# A nanobody against a bacterial WXG100 protein

The target is a bacterial WXG100 family type VII secretion target: MALNPQQYAQLKAFRDLIATTMDRLGQAQSQAALSQTVGDIAPRWDDVDGDFANVLRDVGNSVWTMPFAQVRPTVSAIVGHLGQQLGEVDQELASG

The starting binder is a nanobody (VHH): EVQLVESGGGLVQAGGSLRLSCVASGITVSTNLLAWYRQPPGNERDWVATIYRDYTSYADSVKGRFTVSRDNAKNTLYLQMNSLEPEDTATYYCWDWNNEIWGQGTLVTVSS

The predicted pose of the binder on its target:
Amino acid sequence: MALNPQQYAQLKAFRDLIATTMDRLGQAQSQAALSQTVGDIAPRWDDVDGDFANVLRDVGNSVWTMPFAQVRPTVSAIVGHLGQQLGEVDQELASG
Amino acid sequence: EVQLVESGGGLVQAGGSLRLSCVASGITVSTNLLAWYRQPPGNERDWVATIYRDYTSYADSVKGRFTVSRDNAKNTLYLQMNSLEPEDTATYYCWDWNNEIWGQGTLVTVSS
Repeated sequence: MALNPQQYAQLKAFRDLIATTMDRLGQAQSQAALSQTVGDIAPRWDDVDGDFANVLRDVGNSVWTMPFAQVRPTVSAIVGHLGQQLGEVDQELASG
Repeated sequence: EVQLVESGGGLVQAGGSLRLSCVASGITVSTNLLAWYRQPPGNERDWVATIYRDYTSYADSVKGRFTVSRDNAKNTLYLQMNSLEPEDTATYYCWDWNNEIWGQGTLVTVSS
């Protein structure tokens, strides 16, 4: 089923949020960078996927209680999850 | 009250298999960001695997040999460990990112 222009614009905005989140998380190479990144990005997810927004906050808060080396692989896993989601969204956009 | 309890550890020969369980209370296994970590003797705690929604991810050293899964009805997280090597010897912990809580750990010893 083809998307109308408004549905397409909404899906494109969601796609852009996913891509931005992946890029920002991938660039965070320190505890401070991750904490700041989460502070900037998590609110943008509150109306889109509130459970995910809270997961981001929980991971961001752990940098003060866990070594970054123990947190970083989970950040990479979150990026992988978003990459899978991005692929699904891109496929839907291409069919519209 | 929030609690994670690991079990299933033991002594196993190289090449063998074990399945670890992590039974959760006060935590919804199906919705939380959950992970397995391990601490080899005298070393730091290392990441093993993560499960979130339909996504799983593994450390390179265990990829293809270990599988994380869950049973939502039993509120239990599993780690299936195949083709075990002596380097897999460690105390294995489950971790809930949402509640920032560890289990008590279960010891896996892999003999050569």

The site is mostly helical. Target Phe52, Val55, Val59, Met66, Val71, Ala77 and Ile78 provide nonpolar surface, Thr74 offers a hydroxyl, and Asp49 and Asp58 carry negative charge. Both chains are numbered sequentially, without an antibody numbering scheme. All structures and binding outcomes here are computed predictions, and none comes from an assay. Each trial alters the parent sequence, meaning the best binder so far.

## The CDR2 contacts

Trial 1 makes Y52W/N98Y. Binder Tyr52 rests on target Phe52, Val55 and His81, while Asn98 in CDR3 grazes target Val55 and Asp58. The pair is predicted to be strongly deleterious. Both side chains grow and may crowd the site, but no reliable binding geometry emerges to show this.

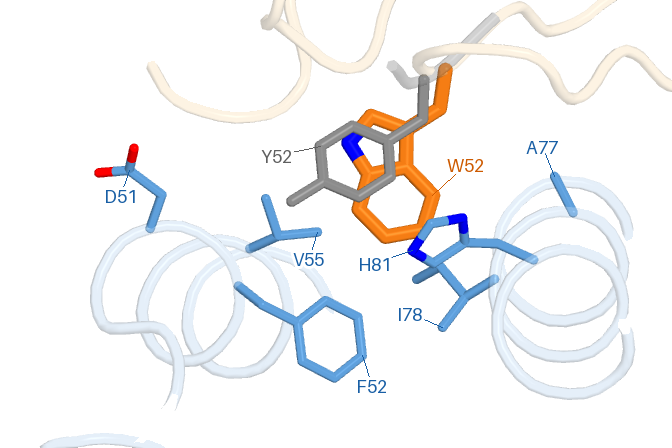
Y52W near target Phe52, Val55 and His81, with the old side chain gray, the new one orange and target residues blue. Each close-up shows one of several predicted models, with close polar atoms joined by dashes; the text counts only contacts that most of the models share.

Trial 2, T50F/R53Y/Y55S, alters three CDR2 residues: Thr50 touches target Ala77, Arg53 forms a salt bridge with target Asp49, and Tyr55 covers target Ala77, Gly80 and His81. The modelled interface deteriorates sharply. Losing the charge pair or the tyrosine ring could be responsible, as could added bulk at position 50.

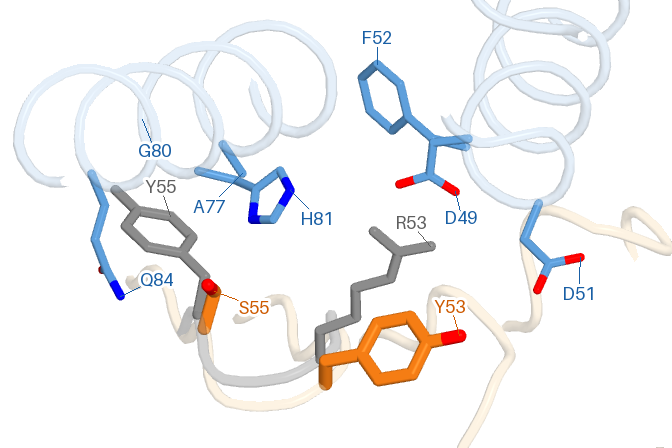
Y55S and R53Y overlaid on the parent complex, near target Asp49, Ala77 and His81.

## The nonpolar surface around target Thr74

Trial 3 is T56I/W97Y. Thr56 in CDR2 makes no lasting contact, whereas Trp97 in CDR3 lies against target Val59, Ser62, Met66, Val71 and Thr74, hydrogen-bonding to the last. The variant is a far poorer predicted binder. Its placement is uncertain, though the smaller ring may cover too little surface in this parent sequence.

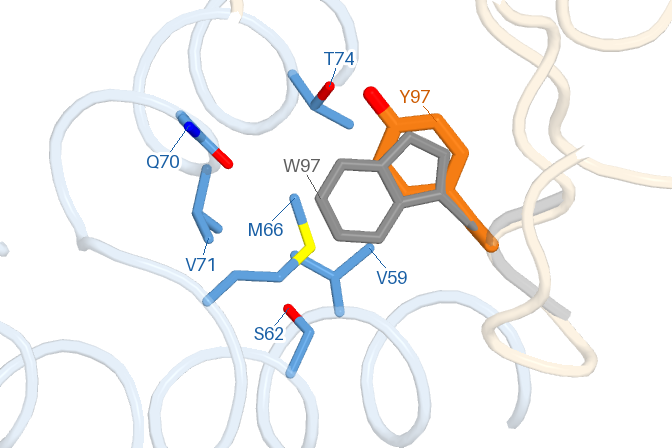
W97Y overlaid on the parent complex, near target Val59, Met66 and Thr74.

Trial 4, L33W/W97R, replaces the same tryptophan along with Leu33 in CDR1, which contacts target Val55 and Thr74. It is predicted to destabilize the complex greatly. Arginine would bring charge onto largely nonpolar surface, and tryptophan may overfill the leucine's space.

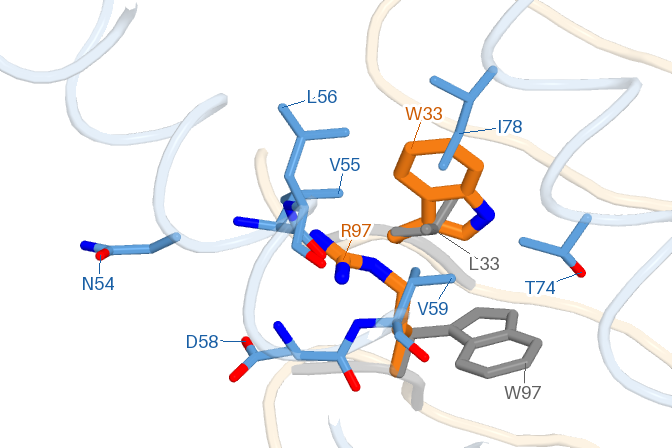
L33W and W97R overlaid on the parent complex, near target Val55, Val59 and Thr74.

In trial 5, L33G/T50V/R53K changes binder Leu33 again, plus the threonine on target Ala77 and the arginine paired with target Asp49. A much weaker binder is expected. Lysine keeps the charge, but glycine removes a packing side chain and valine a hydroxyl, and any of the three could matter.

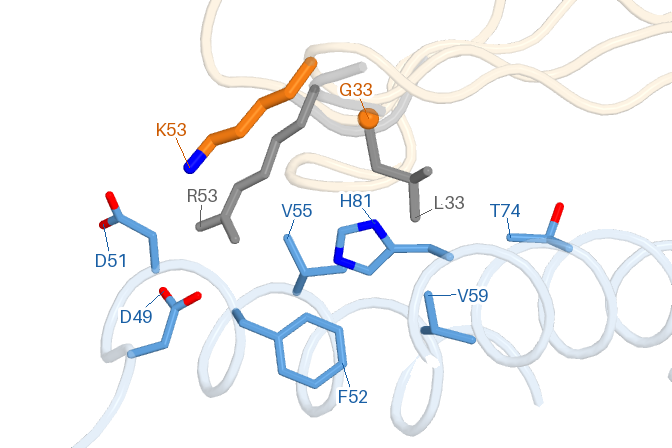
L33G and R53K overlaid on the parent complex, near target Asp49, Val55 and Thr74.

Trial 6 makes L33F/Y55F/S57N. Binder Leu33 meets target Val55 and Thr74, and binder Tyr55 and Ser57 share target Ala77. The modelled interface deteriorates severely. Without a dependable arrangement of the chains, the contacts offer no explanation.

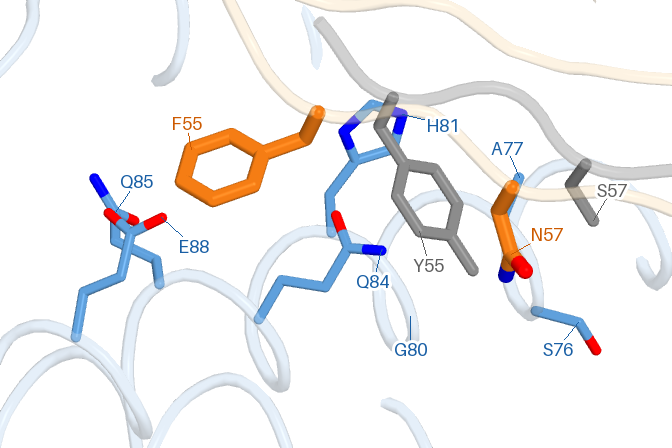
Y55F and S57N near target Ala77, Gly80 and His81.

## CDR3 beside target Asp58

Trial 7 is the single substitution N98E, at a binder asparagine that only brushes target Val55 and Asp58. It is predicted to be beneficial and enters the parent sequence. Binder Glu98 scarcely reaches target Asp58, while the hydrogen bond to target Thr74 passes from binder Trp97 to Thr50. The local contacts do not explain the gain, since neighbouring acids normally repel.

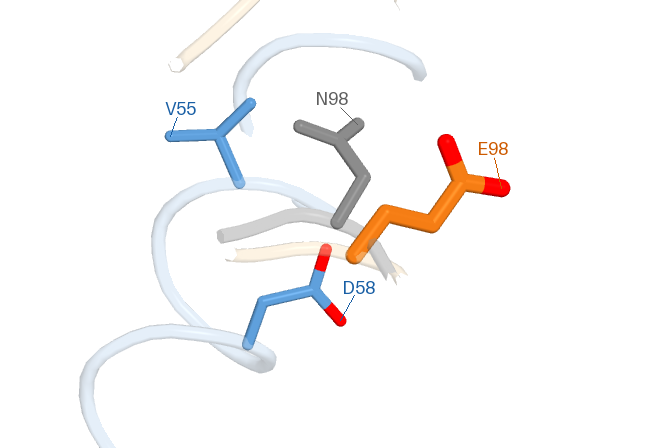
N98E near target Val55 and Asp58.

Trial 8, Y52T/E98M, replaces that lightly engaged glutamate and the binder tyrosine on target Phe52, Val55 and His81. The result is a much poorer predicted binder, with no well-defined placement. A small polar threonine may suit this patch badly, although methionine could also contribute.

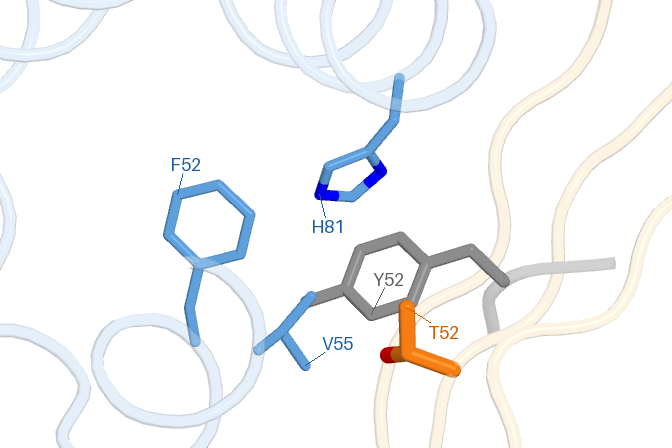
Y52T near target Phe52, Val55 and His81.

Trial 9 makes W97Y alone, where binder Trp97 still spans target Val59, Ser62, Met66, Val71 and Thr74. The substitution is predicted to be highly deleterious. This parent sequence appears to depend on the broad indole ring to seat the nanobody.

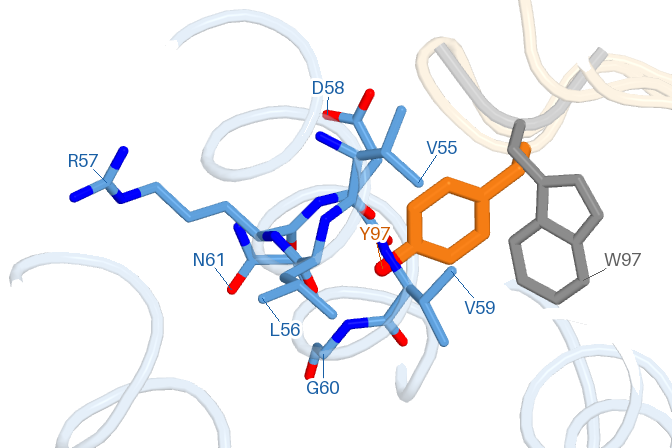
W97Y overlaid on the parent complex, near target Val55, Asp58 and Val59.

## CDR2 along target Ala77 and His81

Trial 10 is L33I/Y52H/R53A. Binder Leu33 and Tyr52 both lean on target Val55, and binder Arg53 pairs with target Asp49. The variant is expected to be a far weaker binder. Alanine cannot form the salt bridge, a plausible cost that is inseparable from the other two changes.

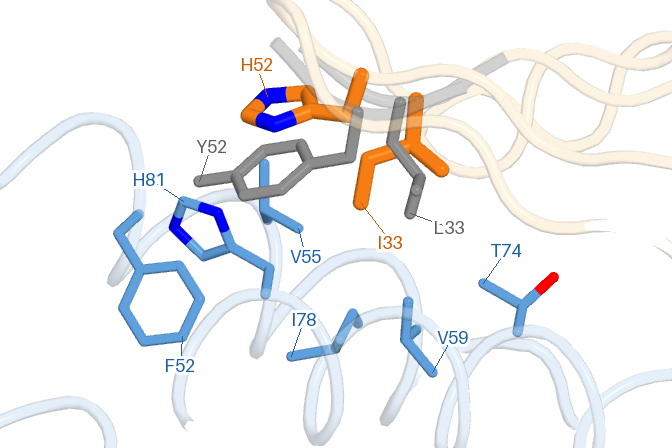
L33I and Y52H overlaid on the parent complex, near target Phe52, Val55 and His81.

Trial 11, T50F/Y55K, exchanges the binder threonine bonded to target Thr74 and the tyrosine over target Ala77, Gly80 and His81. Together they are predicted to destabilize the complex severely. As in trial 2, a hydroxyl at position 50 and a flat ring at 55 disappear together, and either loss may count.

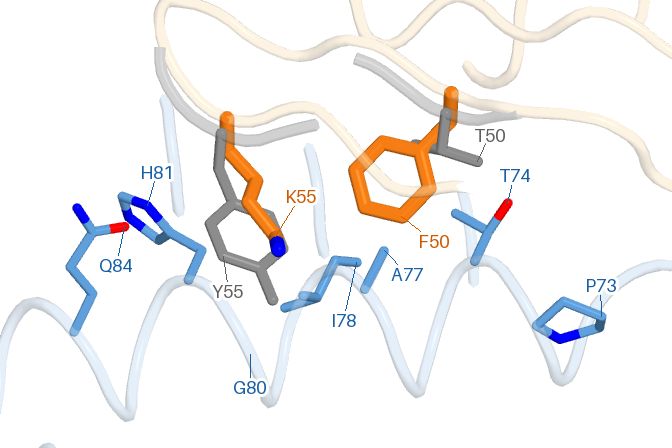
T50F and Y55K overlaid on the parent complex, near target Thr74, Ala77 and His81.

Trial 12 makes Y52V/E100R. Binder Tyr52 sits on target Phe52, Val55 and His81, and Glu100 in CDR3 touches target Thr65. The modelled interface improves greatly, and both substitutions are carried forward. Binder Val52 nestles against target Ala77, Ile78 and His81, Arg100 stays on target Thr65, and Thr50 gains packing against target Thr74. Being both compact and nonpolar, valine may fit better than tryptophan, threonine or histidine. The charge reversal may also suit the acidic site, so neither substitution earns sole credit.

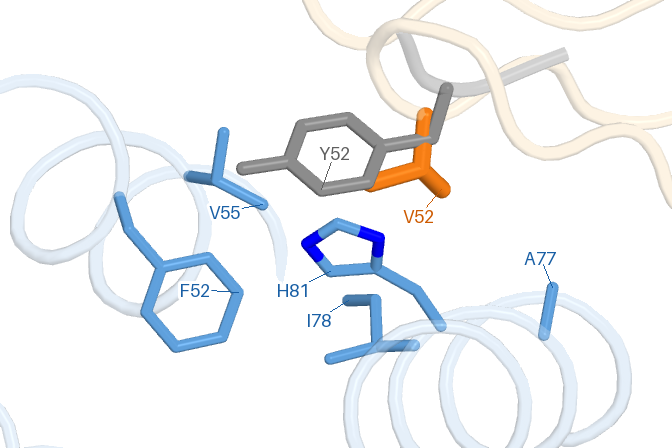
Y52V near target Ala77, Ile78 and His81.

Trial 13, Y55L/S57W/W95Y, changes two CDR2 residues on target Ala77 and a CDR3 tryptophan on target Met66. The variant is a poorer predicted binder. Binder Trp57 takes over target Ala77, Gly80 and His81, hydrogen-bonding to the alanine's backbone, while binder Leu55 meets target Gln84 and Tyr95 retains target Met66. The new tryptophan apparently cannot offset smaller side chains at the other two positions.

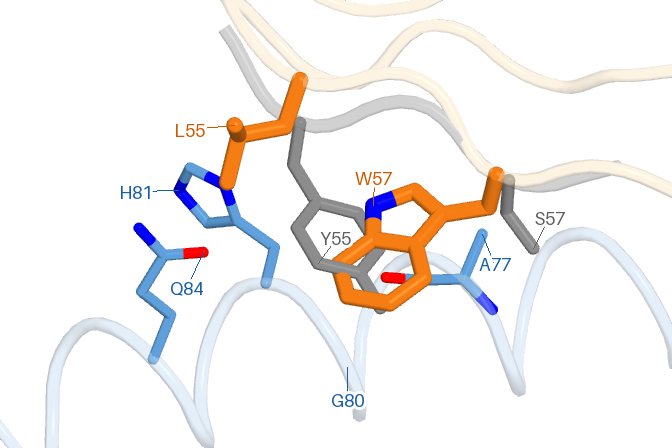
Y55L and S57W near target Ala77, Gly80, His81 and Gln84.

## Between target Asp58 and Thr74

Trial 14 is V29I/W97Y/E98R. Val29 in CDR1 has no persistent contact, binder Trp97 covers the patch around target Val59 and Met66, and binder Glu98 now lies against target Asp58. A stronger binder is expected, and this becomes the parent sequence.

Binder Arg98 forms a salt bridge with target Asp58. Binder Tyr97 contacts target Asp58, Val59 and Ser62 and hydrogen-bonds to target Thr74, while binder Ile29 remains unengaged. Binder Leu33 gains target Val59, and framework Tyr37 gains target Met66. Turning repulsion into attraction is a likely benefit. The contrast with trial 9 suggests that tolerance for tyrosine depends on the surrounding sequence.

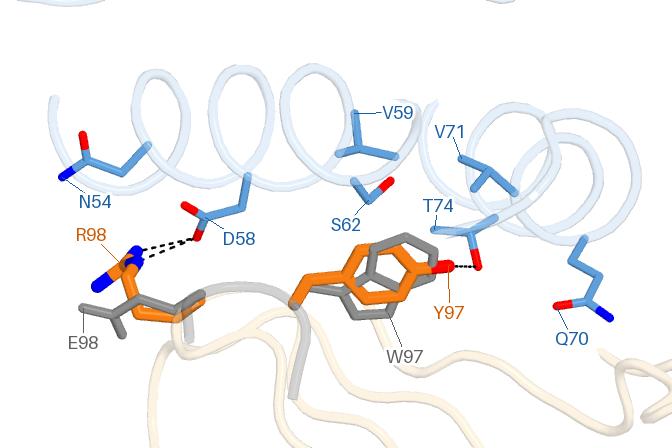
W97Y and E98R near target Asp58, Val59, Ser62 and Thr74.

Trial 15 makes T50N/R53H/Y97D. Binder Thr50 and Tyr97 both hydrogen-bond to target Thr74, and binder Arg53 engages target Asp49, Phe52 and His81. The modelled interface deteriorates. The nanobody shifts: its Asn50 bonds to target Thr74 and the Gln70 backbone, its Asp97 bonds to target Thr65, and its His53 touches target Val55. The salt bridge to target Asp49 is gone, and binder Leu33 leaves target Val55, Thr74 and Ile78. New hydrogen bonds seem not to repay these losses.

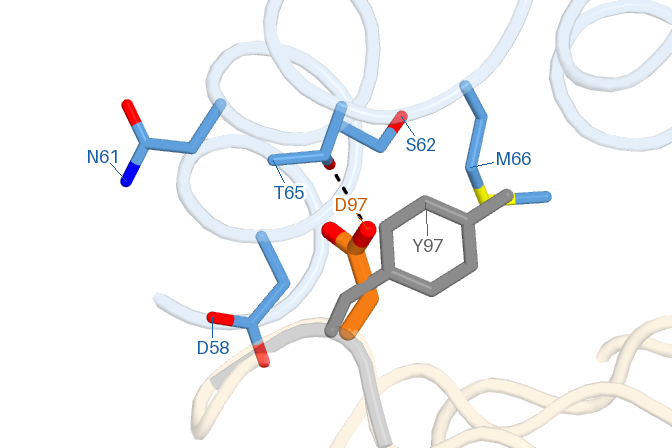
Y97D near target Ser62, Thr65 and Met66, with the parent binder overlaid on the variant complex.

Trial 16, A35L/Y97W, replaces a CDR1 alanine that skims target Thr74 and the binder tyrosine bonded to it. The pair is predicted to be deleterious. Binder Leu35 presses on target Thr74, and Trp97 keeps that hydrogen bond while adding target Met66 and Val71. The framework gains bonds to target Gln70, but binder Leu33 loses target Val59, Thr74 and Ile78. Two larger side chains may be crowding out their neighbour.

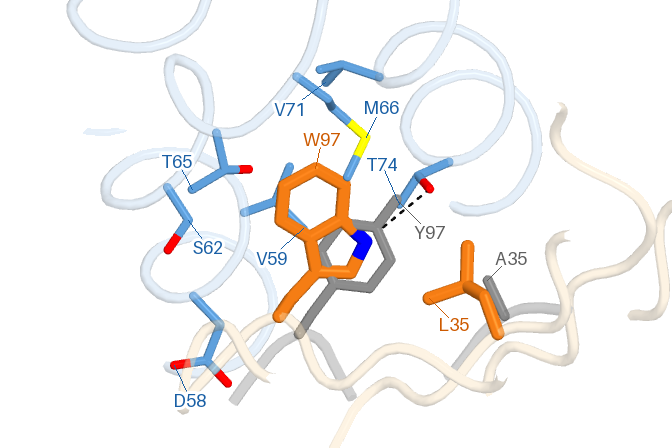
A35L and Y97W near target Val59, Met66, Val71 and Thr74.

Trial 17 is T50S/R100L. Binder Thr50 bonds to target Thr74 and touches target Ala77, while binder Arg100 now only grazes target Asn61 and Thr65. The pair is predicted to be roughly neutral, and the parent sequence stands. Binder Ser50 keeps the hydrogen bond but loses target Ala77, Leu100 meets target Ser62, and Leu33 loses target Ile78. The hydroxyl at position 50 may matter more than the methyl group.

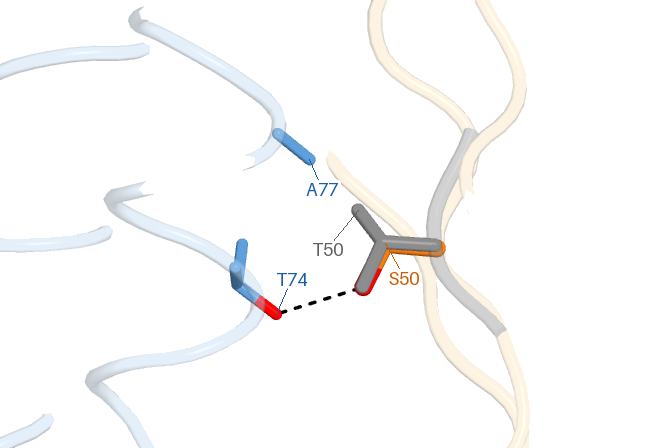
T50S near target Thr74 and Ala77.

## The interface as a whole

The best design comes from trial 14 and carries V29I/Y52V/W97Y/N98R/E100R. It is a far better predicted binder than the start, and its interface is modelled with confidence.

Its sequence is: EVQLVESGGGLVQAGGSLRLSCVASGITISTNLLAWYRQPPGNERDWVATIVRDYTSYADSVKGRFTVSRDNAKNTLYLQMNSLEPEDTATYYCWDYRNRIWGQGTLVTVSS

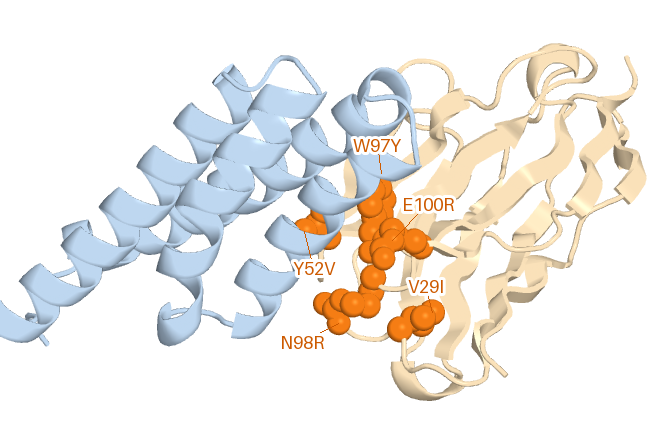
The final complex, with the target pale blue, the binder pale orange and side chains that differ from the start as orange spheres.

The predictions favor compact nonpolar side chains at binder positions 33 and 52, covering target Val55, Val59, Ala77 and Ile78, with arginines at 53 and 98 to meet target Asp49 and Asp58. They favor a small hydroxyl-bearing residue at 50 for target Thr74, tyrosine at 55 over target Gly80 and His81, and an aromatic ring at 97, where the choice between tryptophan and tyrosine depends on context. Binder Trp95 and Trp102 hold target Met66, while framework Tyr37, Arg45 and Trp47 engage target Gln70 and Pro73, although the framework is never varied.

The predictions disfavor extra bulk at binder positions 33, 35 and 50, charge at 97, and loss of Arg53 or Tyr55. Most of these preferences are inferred from combined substitutions, so each is best reconsidered when its neighbours change.